The target was a tail fiber protein from Kleczkowskavirus.

Target sequence: MDIQGALFTNQNATGNGNAVSLLSGGQYIFDVAGTFGGTTVKLQRLASDKATWIDVGSDASFTAAGHVLVTLSAGQYRAVSTGGAPAGIYSSLRSAF

Starting nanobody, numbered sequentially along the chain: QVQLVESGGGLVQPGGRLRLSCAASGFTFSILTMQWYRQSPGTERELVAAINLITGYTDYGDSVKGRFTISRDNAKTTVYLEMNSLKPEDTATYYCSASTLSTQYWGRGTQVTVSS

A model of the two together, with the target as the first chain:
């Protein structure tokens, strides 16, 4: 079983990535790589209604490859690609420590 | 040396049509995606249309959906923007952009003016 928090694996269209569950709160690295083609990639958290996905915050949003330290609670998270025509997007959420 | 050259801009009446072209040359790495952006004075650039050259996937800005079409030539070195049902609010400088694995490149832009 892959224990990496993969959010996107070779994403070539806009859309929602795989949801990952964080079992504990803490500091994580959110990273995005690939060819953006005008897309924006954001990190989202599933709200308590188990249906609404809420942006984590403006720092967890990319228009080009990068990574950021985020402080997150336990819960379900996903990346989303909006707009553009991305090519080969990879993204993950990993414990910082 | 890398170049993106836009052409096809001009003055057109409301309801008119234009076809923009963007020719890419001098690239040593594959171009993976190409985009059209536009910008009016005092505004930020906005994405108009994009194409993934590998898969053919396309996307459009909400304000142009159904009126504009992005396409590519067989060699994947030229992309086009067919603009139909043009409106005064489409008036802008249109920029071509191309992205390789590592770098995004920009053309100099071509002016589109929609006015009676």
């Amino acid at each position: 079983m892959d224990i990496q928090g993969a959010l996107f694996t070779n994403q070539n269209a806009t859309g929602n990535g795989n949801a990952v569950s964080l079992l504990s709160g803490g500091q994580y690295i959110f990273d995005v790589a690939g060819t953006f083609g005008g897309t924006t990639v954001k990190l989202q958290r599933l709200a308590s209604d188990k249906a609404t996905w809420i942006d984590v915050g403006s720092d967890a949003s990319f228009t080009a490859a990068g990574h950021v330290l985020v402080t997150l609670s336990a819960g379900q998270y996903r990346a989303v690609s909006t707009g553009g025509a991305p090519a080969g997007i990879y993204s993950s959420l990993r414990s910082a420590f | 040396q890398v170049q993106l050259v836009e052409s096809g801009g001009g003055l057109v009446q409301p309801g008119g049509r234009l076809r923009l072209s963007c020719a890419a040359s001098g690239f040593t790495f594959s171009i993976l995606t190409m985009q059209w952006y536009r910008q009016s004075p005092g505004t930020e650039r906005e994405l108009v249309a994009a194409i993934n050259l590998i898969t053919g996937y396309t996307d459009y800005g909400d304000s142009v959906k159904g009126r504009f079409t992005i396409s590519r030539d067989n060699a994947k070195t030229t992309v086009y923007l067919e603009m139909n049902s043009l409106k005064p609010e489409d008036t802008a400088t249109y920029y071509c952009s191309a992205s390789t694995l590592s770098t995004q490149y920009w053309g100099r832009g071509t002016q589109v003016t929609v006015s009676s």

All structures and binding effects described here were predicted by computer, and none was measured.

The first trial changed the nanobody's Ala50 to Ser, Thr55 to Tyr and Leu101 to Asn. The variant underperformed the starting design in silico by a wide margin. In CDR2, Ala50 had rested against target Gly84 and Ala85, and Thr55 against target Asn12, while Leu101 in CDR3 had grazed target Thr35. The variant had no reliable docked position, so its contacts could not show whether added polarity or the bulky ring was responsible.

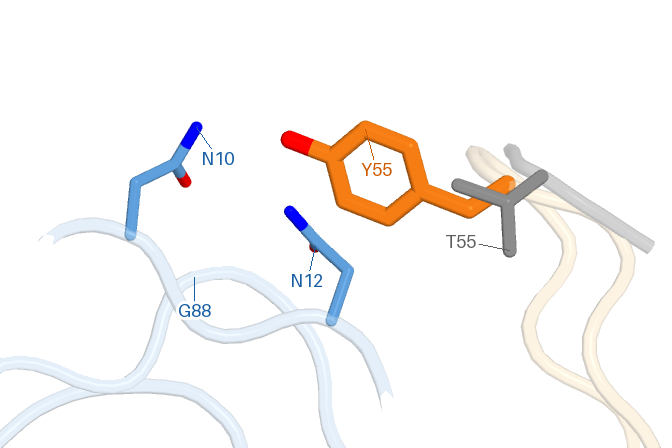
Thr55 to Tyr, overlaid on the earlier pose near target Asn10, Asn12 and Gly88, with the old side chain gray, the new one orange and target residues blue. Dashes in these pictures mark polar contacts in a single prediction; the text follows the consensus of the predictions, so the two can differ.

The second trial changed Leu32 to Asp, Ala50 to Tyr and Asn52 to His. The predicted effect was strongly negative. Leu32 in CDR1 had leaned on target Thr35, and Asn52 in CDR2 had hydrogen-bonded to the backbone of target Pro86. A charge in place of a hydrophobic contact, or rings in place of compact side chains, could each have disturbed the fit, and no clear binding mode remained.

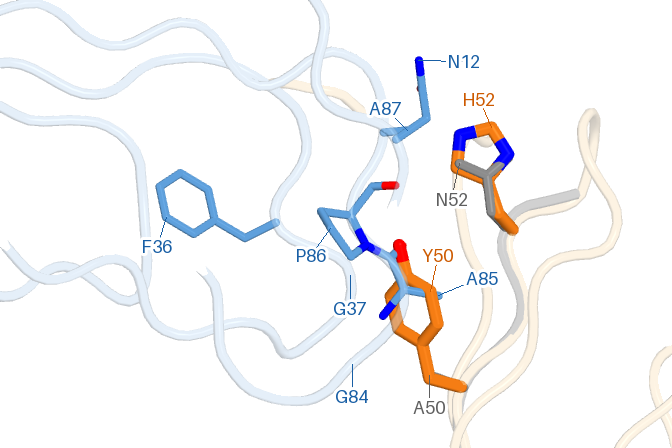
Ala50 to Tyr and Asn52 to His, overlaid on the earlier pose near target Gly84, Ala85 and Pro86.

Next came Thr33 to Val, Ile51 to Met and Tyr57 to Leu. By the model, this variant was far less likely to bind, and its placement was uncertain. Thr33 in CDR1 had touched target Gly37, and Ile51 in CDR2 had only brushed target Ala85. Nearby, Tyr57 had covered target Ala13, Thr14 and Ala85 and hydrogen-bonded to Thr14. Leucine has neither tyrosine's flat ring nor its hydroxyl, making that change a plausible, though unisolated, cause.

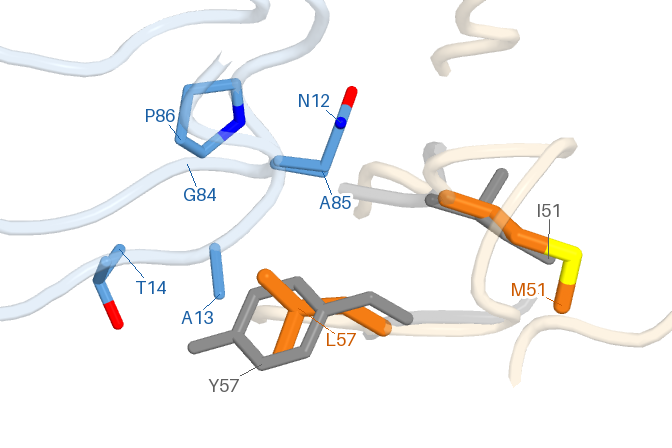
Tyr57 to Leu and Ile51 to Met, with target Ala13, Thr14 and Ala85.

The fourth trial changed only Gln35 to Pro, at the end of CDR1. The predicted effect was neutral, and the starting design stayed the running best. Both side chains lay against target Gly37, suggesting that this contact did not need the glutamine amide.

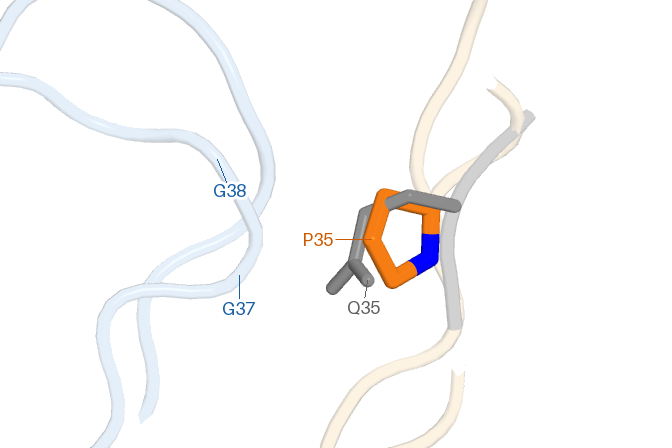
Gln35 to Pro, with target Gly37 and Gly38.

Ala50 to Ile was then tried alone and was expected to hurt binding badly. Alanine's methyl group had met target Gly84 and Ala85, whereas the isoleucine variant could not be placed with confidence. Glycine lets a partner approach the backbone closely, so there was probably no room for a larger, branched side chain.

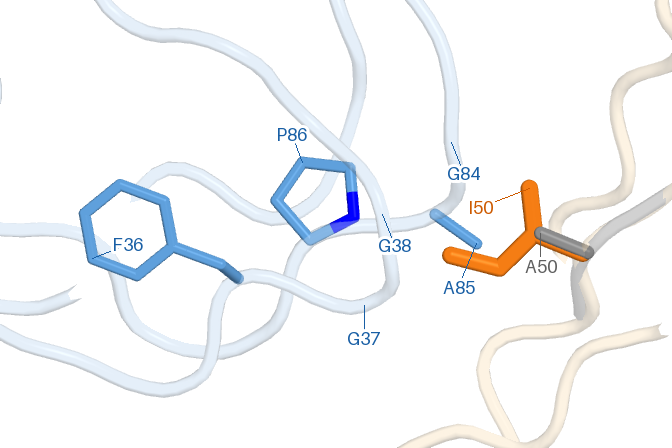
Ala50 to Ile, overlaid on the earlier pose near target Gly84, Ala85 and Pro86.

The sixth trial combined Leu32 to Gly, Thr33 to Ser and Ser99 to Val. It greatly underperformed in silico and gave no dependable complex. Glycine removed the side chain that had rested on target Thr35, serine trimmed the one beside target Gly37, and valine added bulk where Ser99 in CDR3 had skimmed target Thr35. Their individual effects could not be separated here.

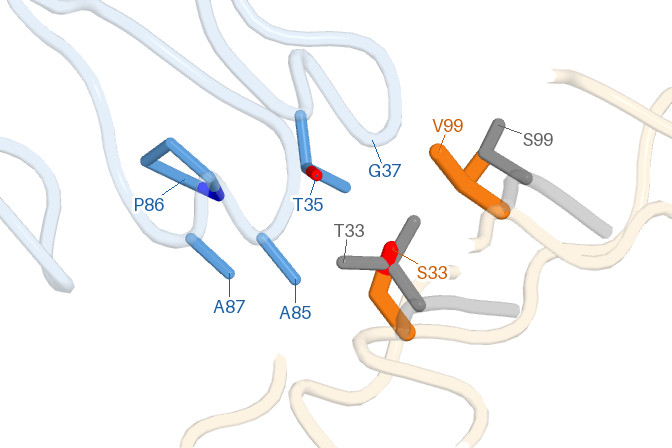
Thr33 to Ser and Ser99 to Val, with target Thr35, Gly37 and Ala85.

The seventh trial made Thr33 to Ser by itself. The predicted effect was positive, and the variant became the running best. Threonine had pressed against target Gly37, while serine instead hydrogen-bonded to the backbone of target Ala85. Shedding a methyl group may have freed the hydroxyl to reach this partner. The binder's Leu47 also gained contact with target Gly83, while its Asp59 lost some contact with target Gly84. The previous trial's loss therefore probably came from its other changes.

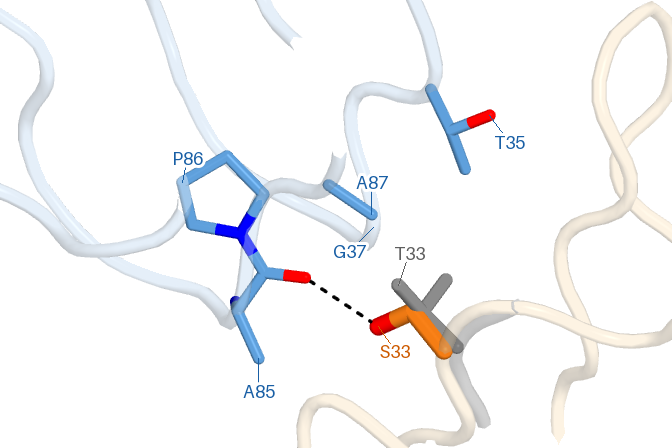
Thr33 to Ser, with target Gly37, Ala85 and Pro86.

The eighth trial changed Phe29 to Ser, Leu101 to Arg and Gln104 to Glu. This variant outperformed the running best in silico, and all three changes were carried forward. Position 29 in CDR1 had no consistent target contact before or after. In CDR3, Arg101 grazed target Gly34 and Thr35 much as leucine had, and Glu104 picked up a faint contact with target Gly38. These small differences did not explain the gain.

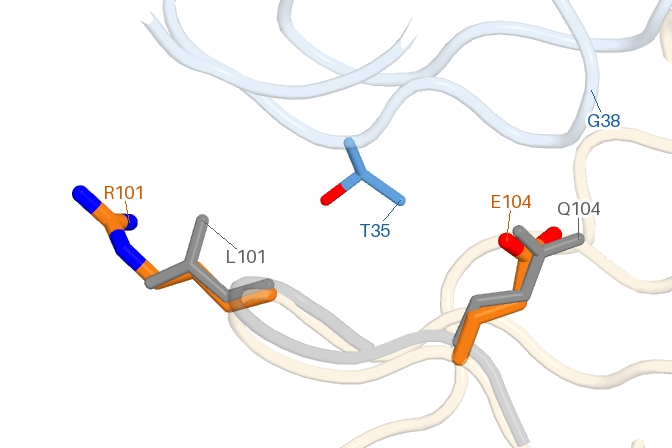
Leu101 to Arg and Gln104 to Glu, with target Thr35 and Gly38.

Ala50 to Ser, Asn52 to Asp and Arg101 to Asp followed. Together they were expected to hurt considerably, and the model found no convincing arrangement. In the running best, Asn52 hydrogen-bonded to target Asn12 and the backbone of target Pro86. Aspartate has a similar shape but cannot donate a hydrogen bond to a backbone carbonyl. That offered one explanation, although the new hydroxyl at 50 and the charge reversal at 101 could also have contributed.

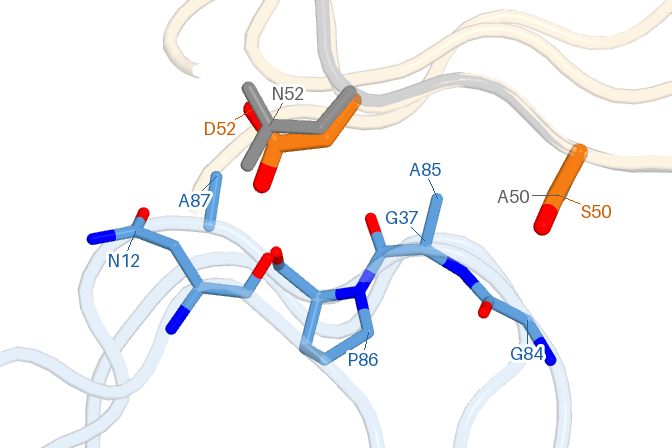
Asn52 to Asp and Ala50 to Ser, overlaid on the earlier pose near target Asn12, Gly84 and Pro86.

The tenth trial changed Ile51 to Trp, Asn52 to Leu and Asp59 to Leu, all in CDR2. Binding became much less likely, by the model, with no trustworthy pose. Leucine side chains could reproduce neither Asn52's hydrogen bonds nor the one from Asp59 to the backbone of target Gly84. Tryptophan also added considerable bulk at a position that had scarcely reached target Ala85.

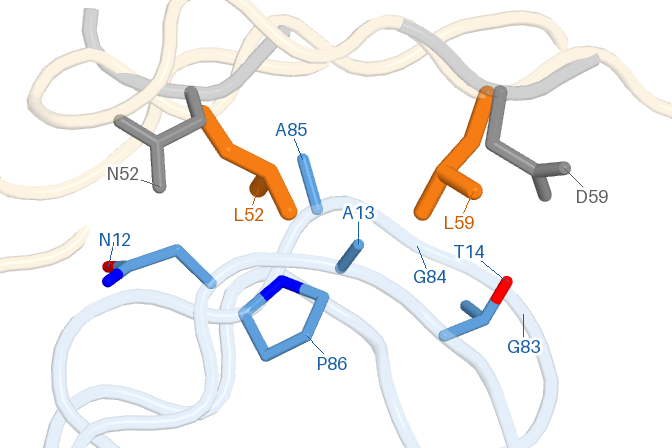
Asn52 to Leu and Asp59 to Leu, overlaid on the earlier pose near target Asn12, Gly84 and Pro86.

In the eleventh trial, Ser33 to Glu accompanied Ile51 to Tyr and Ser99 to Leu. The predicted effect was sharply negative, and the docking was unresolved. Ser33 had bonded to the backbone of target Ala85, while Ile51 had brushed that residue and Ser99 had skimmed target Thr35 and Gly37. Every replacement was larger, so crowding was a reasonable guess.

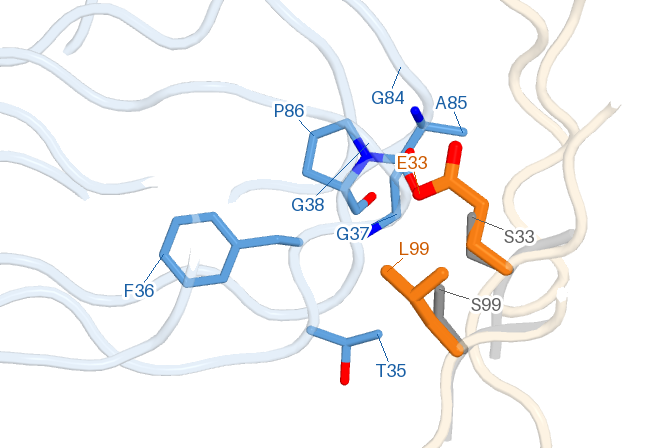
Ser33 to Glu and Ser99 to Leu, overlaid on the earlier pose near target Thr35, Gly37 and Ala85.

Arg101 to Pro, tried alone, performed about as well as the running best in silico and was not kept. Arginine had lightly touched target Gly34 and Thr35, and proline reached only Thr35. The backbone of the binder's Thr100 also lost its hydrogen bond to target Thr35. Apparently neither that bond nor the positive charge was essential.

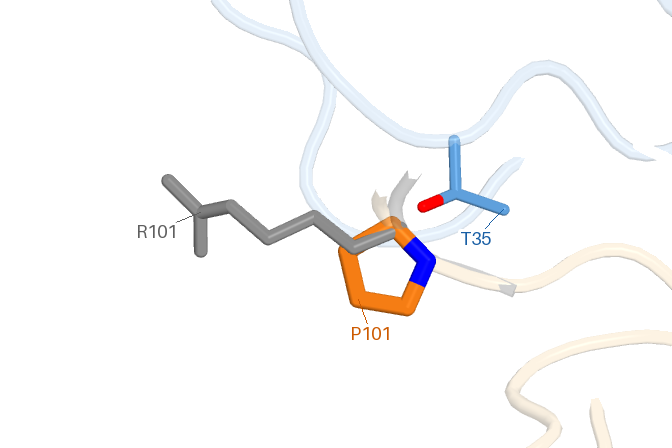
Arg101 to Pro, with target Thr35.

The thirteenth trial changed Leu32 to Ile. It was expected to hurt severely. Isoleucine still lay against target Thr35, but the binder's Ser33 lost its hydrogen bond to target Ala85, and its Asn52 lost those to target Asn12 and Pro86. Moving the branch closer to the backbone may have shifted the loop or the whole binder enough to break them. Even an isomer could evidently disturb contacts beyond its own.

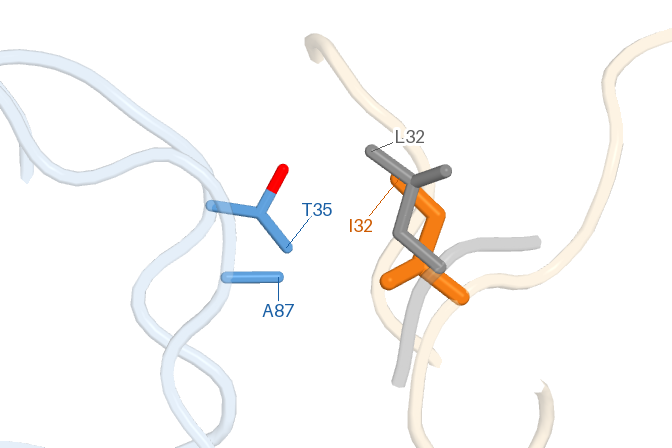
Leu32 to Ile, with target Thr35 and Ala87.

The fourteenth trial joined Ser33 to Thr, Asn52 to Asp and Ser99 to Glu. The variant fell far short in silico and had no settled position on the target. It reversed the earlier gain at 33, removed the amide that had bonded to target Asn12 and Pro86, and put a negative charge near target Thr35 and Gly37. Any of these might have mattered.

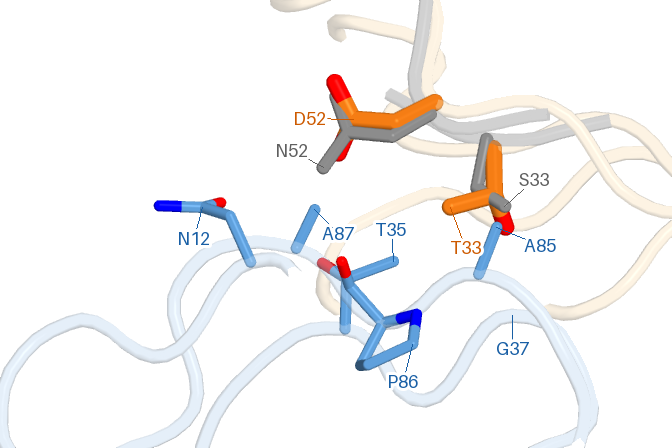
Asn52 to Asp and Ser33 to Thr, overlaid on the earlier pose near target Asn12, Ala85 and Pro86.

Asn52 to Gly, Tyr57 to Trp and Asp59 to Thr made up the fifteenth trial. The model rated this variant much less likely to bind. Gly52 lost asparagine's hydrogen bonds and merely grazed target Ala85. Trp57 kept contact with target Ala13 but lost Ala85 and tyrosine's hydrogen bonds to Thr14. The binder's Thr55 also left target Asn12, although its Ser33 gained contact with target Ala85. Thr59 preserved the backbone bond to target Gly84 and touched Gly83, so positions 52 and 57 were the likelier causes.

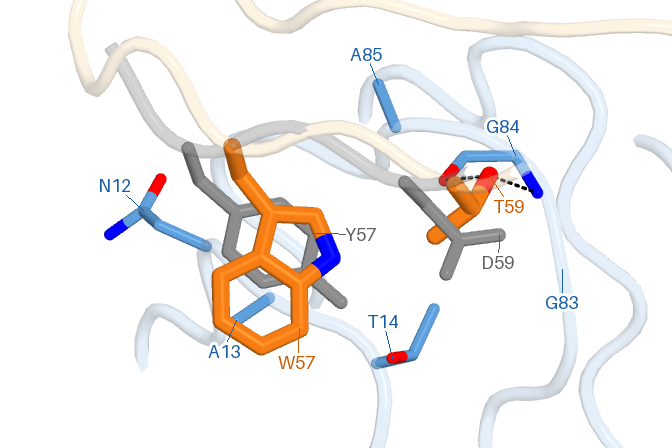
Tyr57 to Trp and Asp59 to Thr, with target Ala13, Thr14, Gly83 and Gly84.

The sixteenth trial changed Asp59 to His, Thr100 to Asp and Glu104 to Gln. The predicted effect was positive, and this became the running best. His59 gave up the hydrogen bond to target Gly84 but lay against both Gly83 and Gly84, exposed backbone that may suit a flat ring. Asp100 only brushed target Gly34 and Thr35, and the backbone bond to Thr35 passed from binder position 100 to Arg101. Gln104 lost the faint contact with target Gly38, while the binder's Asn52 gained a bond to the backbone of target Asn12. No single change could be credited.

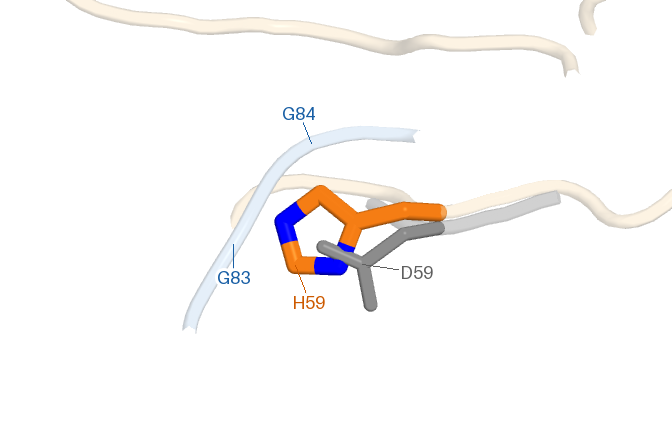
Asp59 to His, with target Gly83 and Gly84.

Ser33 to Arg was tested alone and was expected to hurt greatly. Serine had bonded to the backbone of target Ala85, whereas the arginine variant had no credible pose. Arginine can also donate hydrogen bonds, but it was probably too long for a site where even threonine had fared worse than serine.

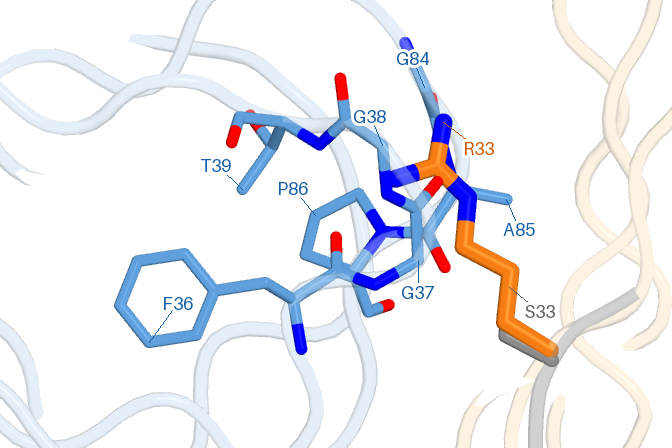
Ser33 to Arg, overlaid on the earlier pose near target Gly37, Gly84 and Ala85.

The eighteenth trial changed Ser33 to Asn, Ala50 to Ile and Asn52 to His. It underperformed heavily in silico and could not be docked reliably. All three enlarged side chains that had sat closely against target Gly84, Ala85 or Pro86. Ile50 alone had sufficed for a large predicted loss in the starting design, so little could be concluded about the other two.

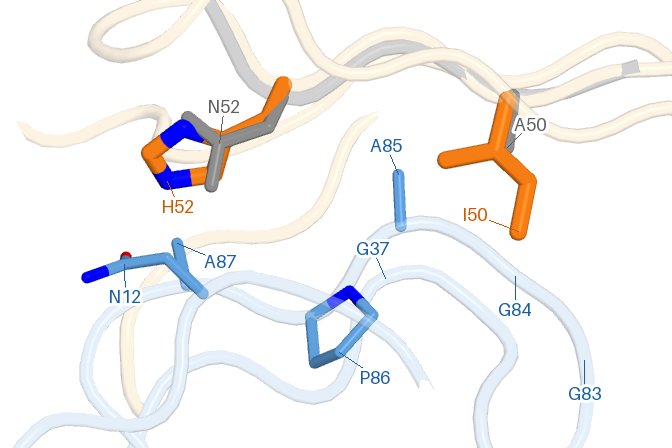
Asn52 to His and Ala50 to Ile, overlaid on the earlier pose near target Asn12, Gly84, Ala85 and Pro86.

The best design overall came from the sixteenth trial and far outperformed the start in silico, with a confidently modelled interface. It carried Phe29 to Ser, Thr33 to Ser, Asp59 to His, Thr100 to Asp and Leu101 to Arg, with Gln104 restored.

Final sequence: QVQLVESGGGLVQPGGRLRLSCAASGFTSSILSMQWYRQSPGTERELVAAINLITGYTHYGDSVKGRFTISRDNAKTTVYLEMNSLKPEDTATYYCSASDRSTQYWGRGTQVTVSS

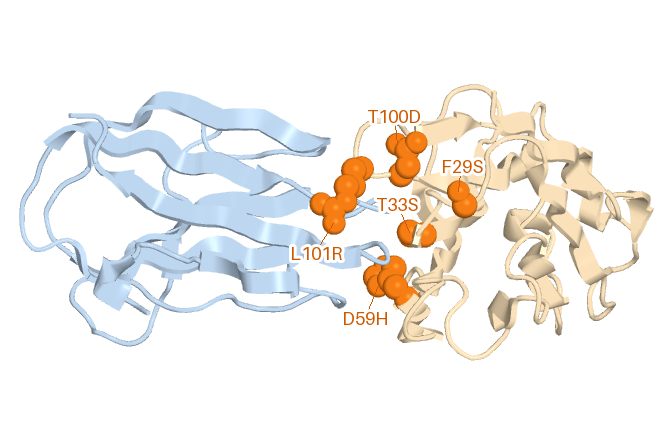
The whole final complex, with the target pale blue, the binder pale orange and side chains that differ from the start as orange spheres.

The predictions favored a binder that fitted closely against the target's glycine-rich loops and hydrogen-bonded to their backbone. Small side chains suited the center, with the binder's Ser33 bonding to target Ala85 and its Ala50 resting on target Gly84 and Ala85. Leucine was preferred to isoleucine at binder position 32, against target Thr35 and Ala87. The amide of the binder's Asn52 linked target Asn12 and Pro86, supported by Thr55 beside Asn12, while the ring and hydroxyl of its Tyr57 engaged target Ala13, Thr14 and Ala85. Every variant replacing Asn52 or Tyr57 fared far worse, though always with other changes present.

There was more freedom at binder positions 35 and 101, which tolerated proline, and at 59, where histidine covered target Gly83 and Gly84 in the best design. The predictions argued against added bulk at 33 or 50, branching near the backbone at 32, and giving up the hydrogen-bonding groups at 52 and 57.